Biochemist: The target is the bacillithiol system redox-active protein YtxJ, from Acidobacteriota.

Target sequence: MPANFVTIESLDSLDALFDRSFSHPVVIFKHSNSCGISAHVMEQIAGVDHVVNVVVVQTNRDISNAVETRTGHRHQSPQAFVIRNGKAVYHATHYGIDADAIDASLRP

Starting minibinder: SAEERAMREDIQLVLVFLRMAKQQQRNLAREYRQAVAAYERAKGASGPGSPAALDLEDLIRMLAEEYRSAEREDAELRRRLRYLRRRLQ

Computed backbone of the complex, before any changes:
Amino acid sequence: MPANFVTIESLDSLDALFDRSFSHPVVIFKHSNSCGISAHVMEQIAGVDHVVNVVVVQTNRDISNAVETRTGHRHQSPQAFVIRNGKAVYHATHYGIDADAIDASLRP
Amino acid sequence: SAEERAMREDIQLVLVFLRMAKQQQRNLAREYRQAVAAYERAKGASGPGSPAALDLEDLIRMLAEEYRSAEREDAELRRRLRYLRRRLQ
Repeated sequence: MPANFVTIESLDSLDALFDRSFSHPVVIFKHSNSCGISAHVMEQIAGVDHVVNVVVVQTNRDISNAVETRTGHRHQSPQAFVIRNGKAVYHATHYGIDADAIDASLRP
Repeated sequence: SAEERAMREDIQLVLVFLRMAKQQQRNLAREYRQAVAAYERAKGASGPGSPAALDLEDLIRMLAEEYRSAEREDAELRRRLRYLRRRLQ
């Protein structure tokens, strides 16, 4: 797992990240261990100069469900978000996930 | 031209991802069938509200969602492929 990746391991941590998004943008990445495209995209976004908060879908199904509820975006694997003020300001899935677009969404 | 070469390279990558998406669909279908069979056994052994049965329900739901995601990915890749091939005509 890339050094800037941090796994979200509880609903409380997810809630804290959404609260934090009112002060600083937050990157959330939904990863599937069994999907080669998810692994490929993970390598691509490892170059983003920002913490990437990862939900591993297979082991944290409740957190994955909560991301769907909080963002209003149907679950996909892989799926990436930038959250500001509790809302997804960037959303992309699969091949459409782009590190440069994530970087652009992180800038003020 | 350099643009045409880049598009042909992108086509090859899309074709690789299409093969991966199809393999993922097959894996998920197999895992789904196995999870359903395990769920039926847990219901019979411990009842539908048991912890084992409830966990298997969650797994089945997750596998179905992952399968739909793989189908959507396949559709996205096919649209990309059609776009690239049209640009090369």

Structural biologist: All the structures and effects on binding are computed rather than measured, so they may be mistaken.

Biochemist: The first trial is E76Q, in the binder's second helix. What happens?

Structural biologist: It is expected to hurt. Glutamine keeps glutamate's length while trading the negative charge for a neutral amide. Neither the start nor this variant can be placed reliably on the target, so no contact explains the drop. The start remains the running best.

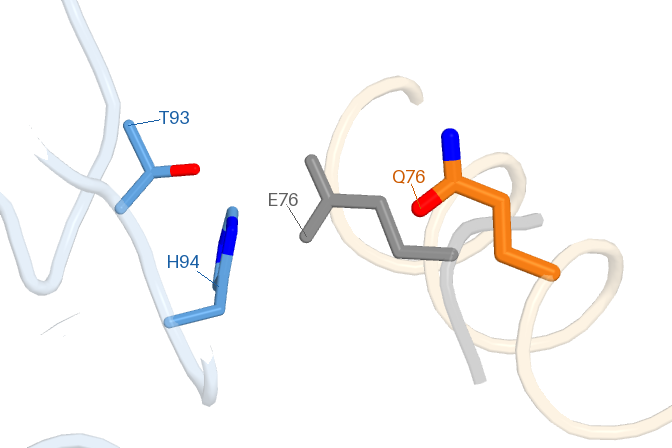
Close-up of E76Q with target T93 and H94, showing the old side chain in gray, the new one in orange and the target's residues in blue. Dashes in these pictures mark polar contacts in a single prediction; the text follows the consensus of the predictions, so the two can differ.

Biochemist: What about L13S/E65I, with an edit in each helix?

Structural biologist: That pair makes a poorer predicted binder. A hydrophobic leucine in the first helix becomes small and polar, while an acid in the second becomes branched and hydrophobic. The docking stays uncertain, and the two effects can't be separated.

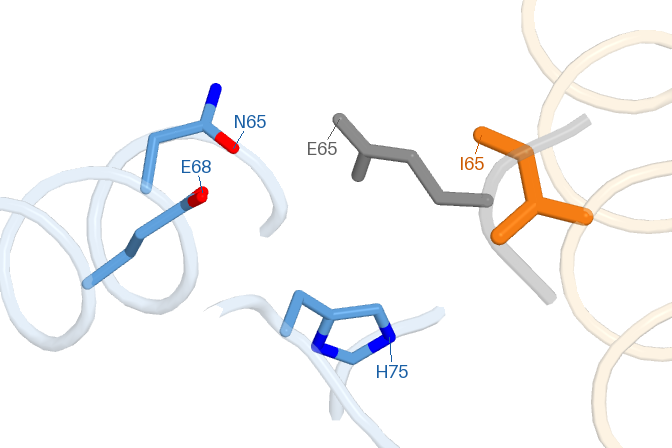
The E65I edit, with target N65, E68 and H75.

Biochemist: How does L77Y fare?

Structural biologist: It is predicted to impair binding. Tyrosine puts a larger, hydroxyl-bearing ring in place of leucine on the second helix. Without a dependable placement, I can't say what that ring meets.

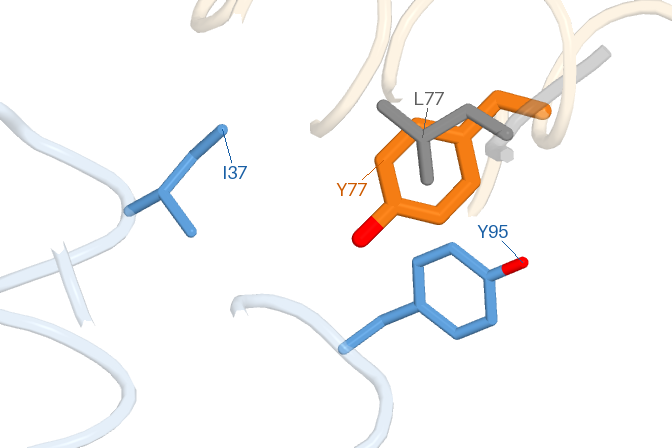
L77Y shown with target I37 and Y95.

Biochemist: And D10E, in the first helix?

Structural biologist: This is expected to hurt as well. The charge is unchanged, and the side chain grows by one methylene group, gaining reach and flexibility. The modelled complex is too uncertain to show why that matters.

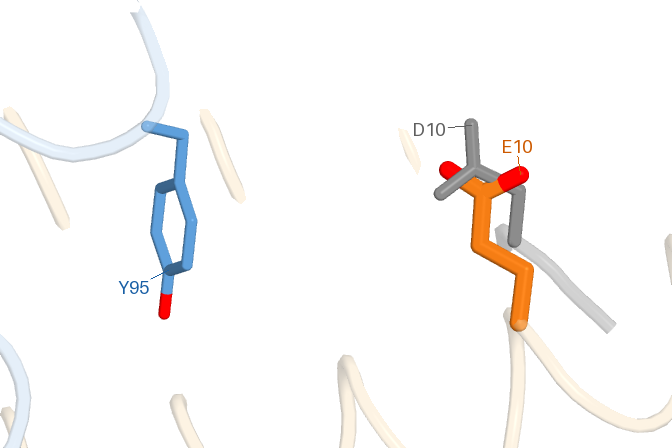
D10E shown with target Y95.

Biochemist: What does E66Y do?

Structural biologist: It is predicted to diminish binding. The second helix gives up a carboxylate, a good hydrogen-bond acceptor, for a bulky aromatic group. Neither residue has partners I can assign with confidence.

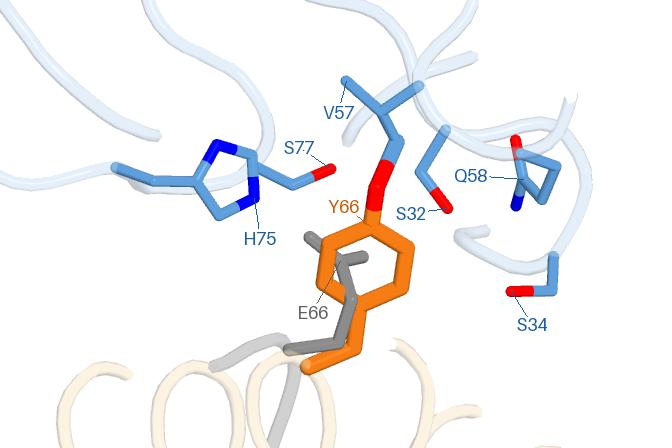
E66Y with target S32, S34, V57, Q58, H75 and S77.

Biochemist: Farther along that helix, how about R80L?

Structural biologist: The result is a poorer predicted binder than the start. A long, positive side chain becomes shorter and nonpolar, and the binder still finds no well-defined position on the target.

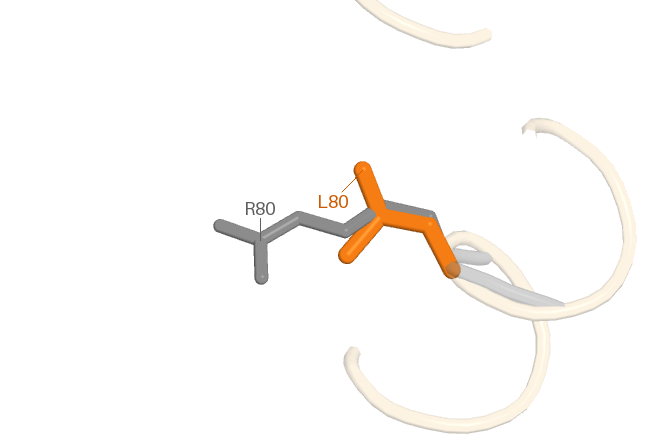
R80L, with the old binder superimposed on the new pose and no target residue near enough to draw.

Biochemist: What comes of D55S/R80A?

Structural biologist: Together they are expected to hurt. They replace an acid and a base, far apart on the second helix, with small neutral residues. There are no trustworthy contacts to interpret, and neither edit can be blamed alone.

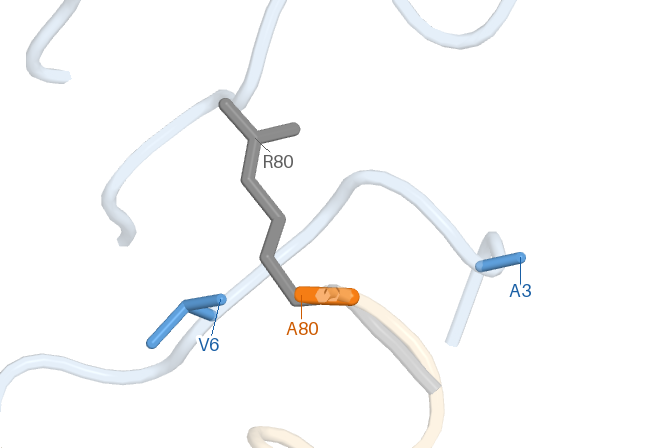
R80A with target A3 and V6, the old binder superimposed on the new pose.

Biochemist: Back in the first helix, what about F17H/Q24L?

Structural biologist: That combination is predicted to impair binding. Position 17 gets a smaller, more polar ring, and position 24 swaps an amide for a hydrocarbon. How the proteins meet is unresolved, so the cause is too.

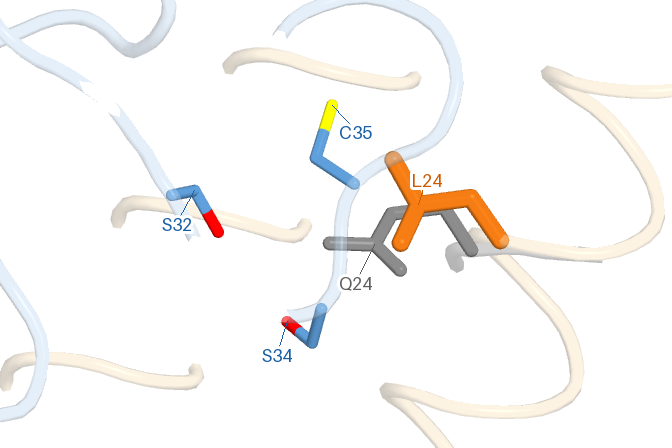
The Q24L edit, with target S32, S34 and C35.

Biochemist: How does E65Y compare with the running best?

Structural biologist: It is a poorer predicted binder. This time position 65 changes alone, so exchanging its charge for a large ring is unfavorable in the starting sequence. Again, no reliable interface tells us why.

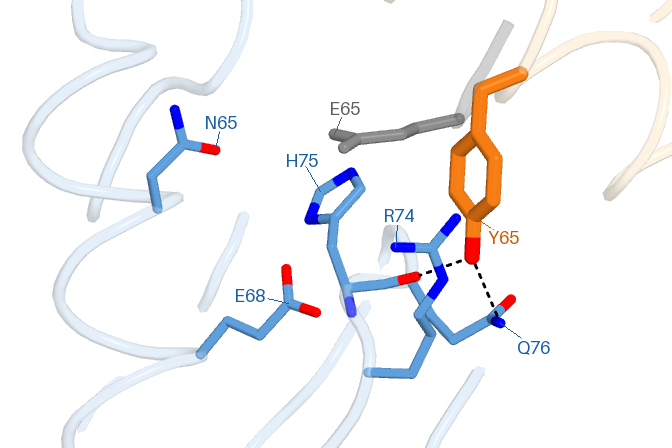
E65Y with target N65, E68, R74, H75 and Q76.

Biochemist: And D58S?

Structural biologist: It is predicted to diminish binding. Serine keeps this second-helix position small and polar but removes its negative charge. The placement remains doubtful, and the unedited start is still the running best.

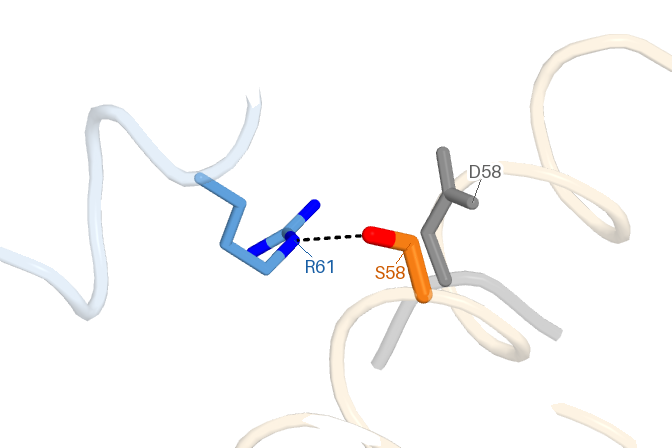
D58S shown with target R61.

Biochemist: What happens with R72D?

Structural biologist: It is predicted to boost binding greatly. With arginine at this second-helix position, the binder has no convincing placement. With aspartate it has one, and D72 both hydrogen-bonds to target Q76 and rests against it.

The edit reverses a charge and shortens the side chain. Target R74 is nearby, so a reasonable inference is that a long, positive residue is unwelcome here, while a compact acid complements the local charge and can accept a hydrogen bond from the glutamine amide. R72D is carried forward as the running best.

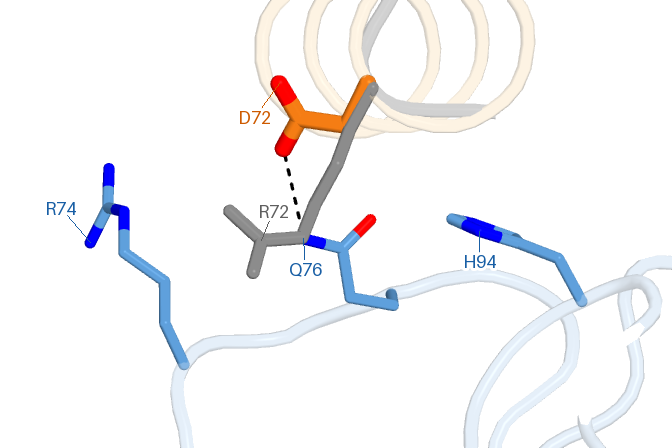
R72D with target R74, Q76 and H94.

Biochemist: On that background, what does M20L/R68W do?

Structural biologist: It makes a far poorer predicted binder. In the running best, first-helix M20 lies against target G36 and I37. Second-helix R68 leans on target R74, despite their like charges, and hydrogen-bonds to the backbone of target H75. Neither L20 nor W68 keeps a consistent contact with the target, although binder D58 gains packing against target R61.

Branched leucine may lack methionine's flexible reach, and tryptophan may be unable to reproduce arginine's hydrogen-bond geometry. Either loss could dominate, and any relief of charge repulsion apparently fails to compensate. Both edits are dropped.

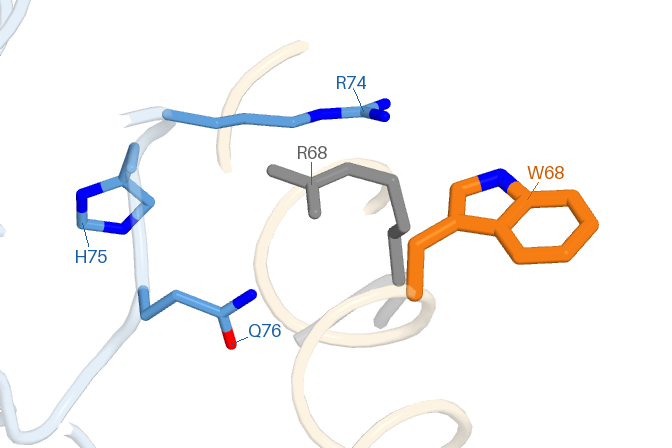
The R68W edit, with target R74, H75 and Q76.

Biochemist: How about M62F, in the second helix?

Structural biologist: That is expected to help. M62 sits against target V57, Q58 and R61, and F62 keeps the same neighbors. A broad, rigid ring plausibly covers the valine and the hydrocarbon portions of the glutamine and arginine better than a slender methionine does.

Elsewhere, binder E66 loses its hydrogen bond to target S32, and binder R68 loses its bond to the backbone of target H75. The design comes out ahead anyway, which suggests those bonds are dispensable. M62F joins R72D in the running best.

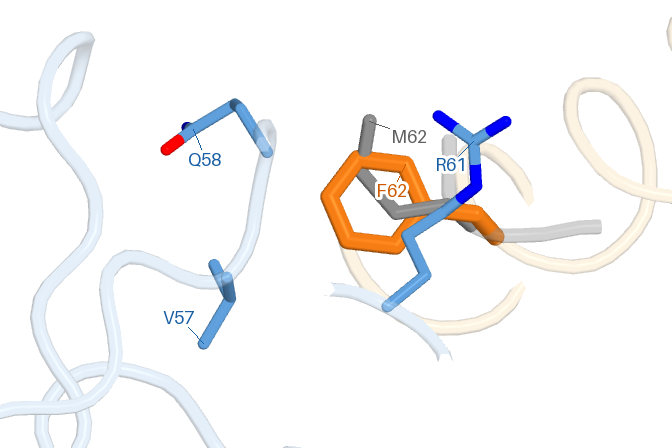
M62F with target V57, Q58 and R61.

Biochemist: One helical turn away, what is the effect of D58W?

Structural biologist: It is predicted to impair binding. Binder D58 forms a salt bridge with target R61, whereas tryptophan only grazes target R61 and N65. The likely problem is that a charge pair is surrendered for very little packing. The earlier D58S result also fits a preference for an acid here, though it comes without a dependable structure. The running best keeps D58.

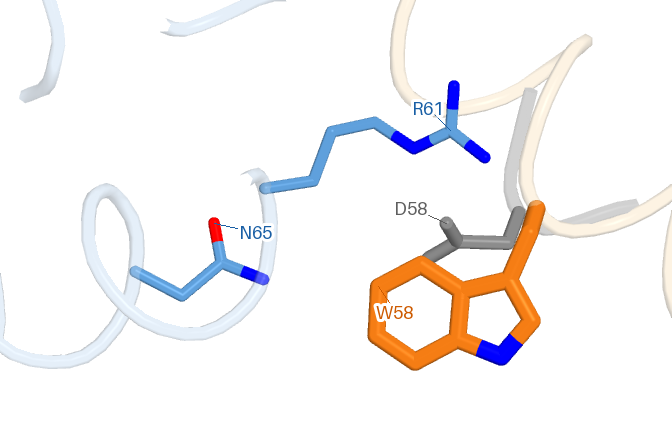
D58W with target R61 and N65.

Biochemist: What about E65A/E76Q?

Structural biologist: The pair is predicted to improve binding. Binder E65 lies close to target E68, another acid. Alanine removes that probable repulsion and just brushes target H75. Farther along the second helix, binder E76 touches and hydrogen-bonds to target H94. Its replacement, Q76, instead hydrogen-bonds to the backbone of target T93, Y95 and G96 and to the T93 side chain, while lying against Y95. An amide can donate as well as accept hydrogen bonds, which may suit this stretch of backbone. Binder D72 also gains packing against target Q76, as does binder L77 against target I37.

Neither edit can take the credit alone. In the starting sequence, E76Q, E65Y and L13S/E65I are all expected to hurt, so simply removing either charge isn't enough. The benefit may depend on a small residue at 65, on the pairing, or on an interface already established with D72 and F62. Both edits are kept.

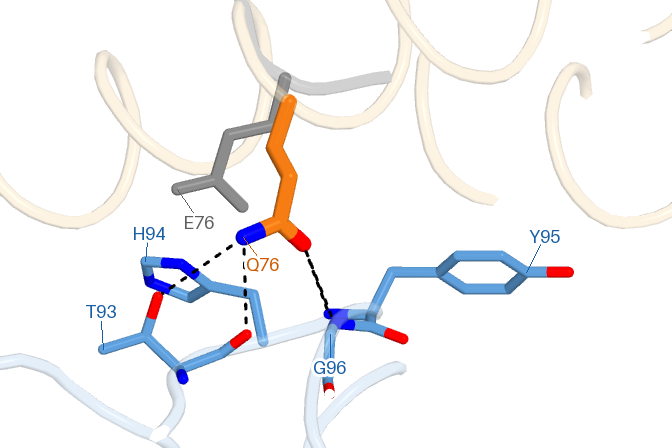
The E76Q edit, with target T93, H94, Y95 and G96.

Biochemist: And F17S, in the first helix?

Structural biologist: It is predicted to diminish binding sharply. The ring of binder F17 nestles among target G36, I37, H40 and Y95, while serine retains only I37. Phenylalanine seems to bridge a target helix and the loop carrying Y95, a space that a small polar side chain can't fill. The F17H/Q24L result is compatible with that reading, though it doesn't isolate position 17. F17 stays.

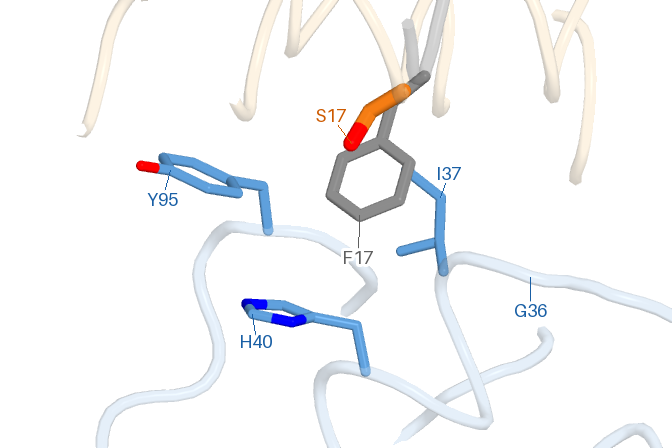
F17S with target G36, I37, H40 and Y95.

Biochemist: Which design is best overall?

Structural biologist: The one carrying M62F/E65A/R72D/E76Q. It is a far better predicted binder than the start, and its interface is modelled with confidence.

Its sequence is: SAEERAMREDIQLVLVFLRMAKQQQRNLAREYRQAVAAYERAKGASGPGSPAALDLEDLIRFLAAEYRSAEDEDAQLRRRLRYLRRRLQ

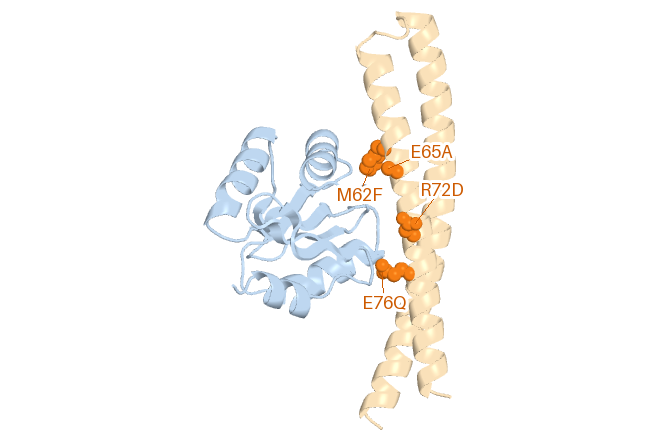
The whole final complex, with the target in pale blue, the binder in pale orange and the side chains that differ from the start as orange spheres.

Biochemist: So what does this target want from a binder?

Structural biologist: The predictions favor acids facing the target's arginines. Binder D55 and D58 form salt bridges with target R61, and binder D72 forms one with target R74 while hydrogen-bonding to target Q76. Between them, binder E66 hydrogen-bonds to target H75 and S77, and binder S69 to target Q76, S77 and H94.

They also favor phenylalanine at binder 17, against target G36, I37, H40 and Y95, and at binder 62, against target V57, Q58 and R61. Target Y95 is a hub, also contacted by binder D10, V14, Q76, L77 and R80. With the rest of this interface in place, a small neutral residue at binder 65 and an amide at 76 are favored as a pair.

The things to avoid in the binder are arginine at 72, a small polar residue at 17, loss of the acid at 58 and the combination M20L/R68W. Extra bulk is no general remedy: a ring is expected to help at 62, where it preserves existing packing, and to hurt at 58, where it displaces a salt bridge.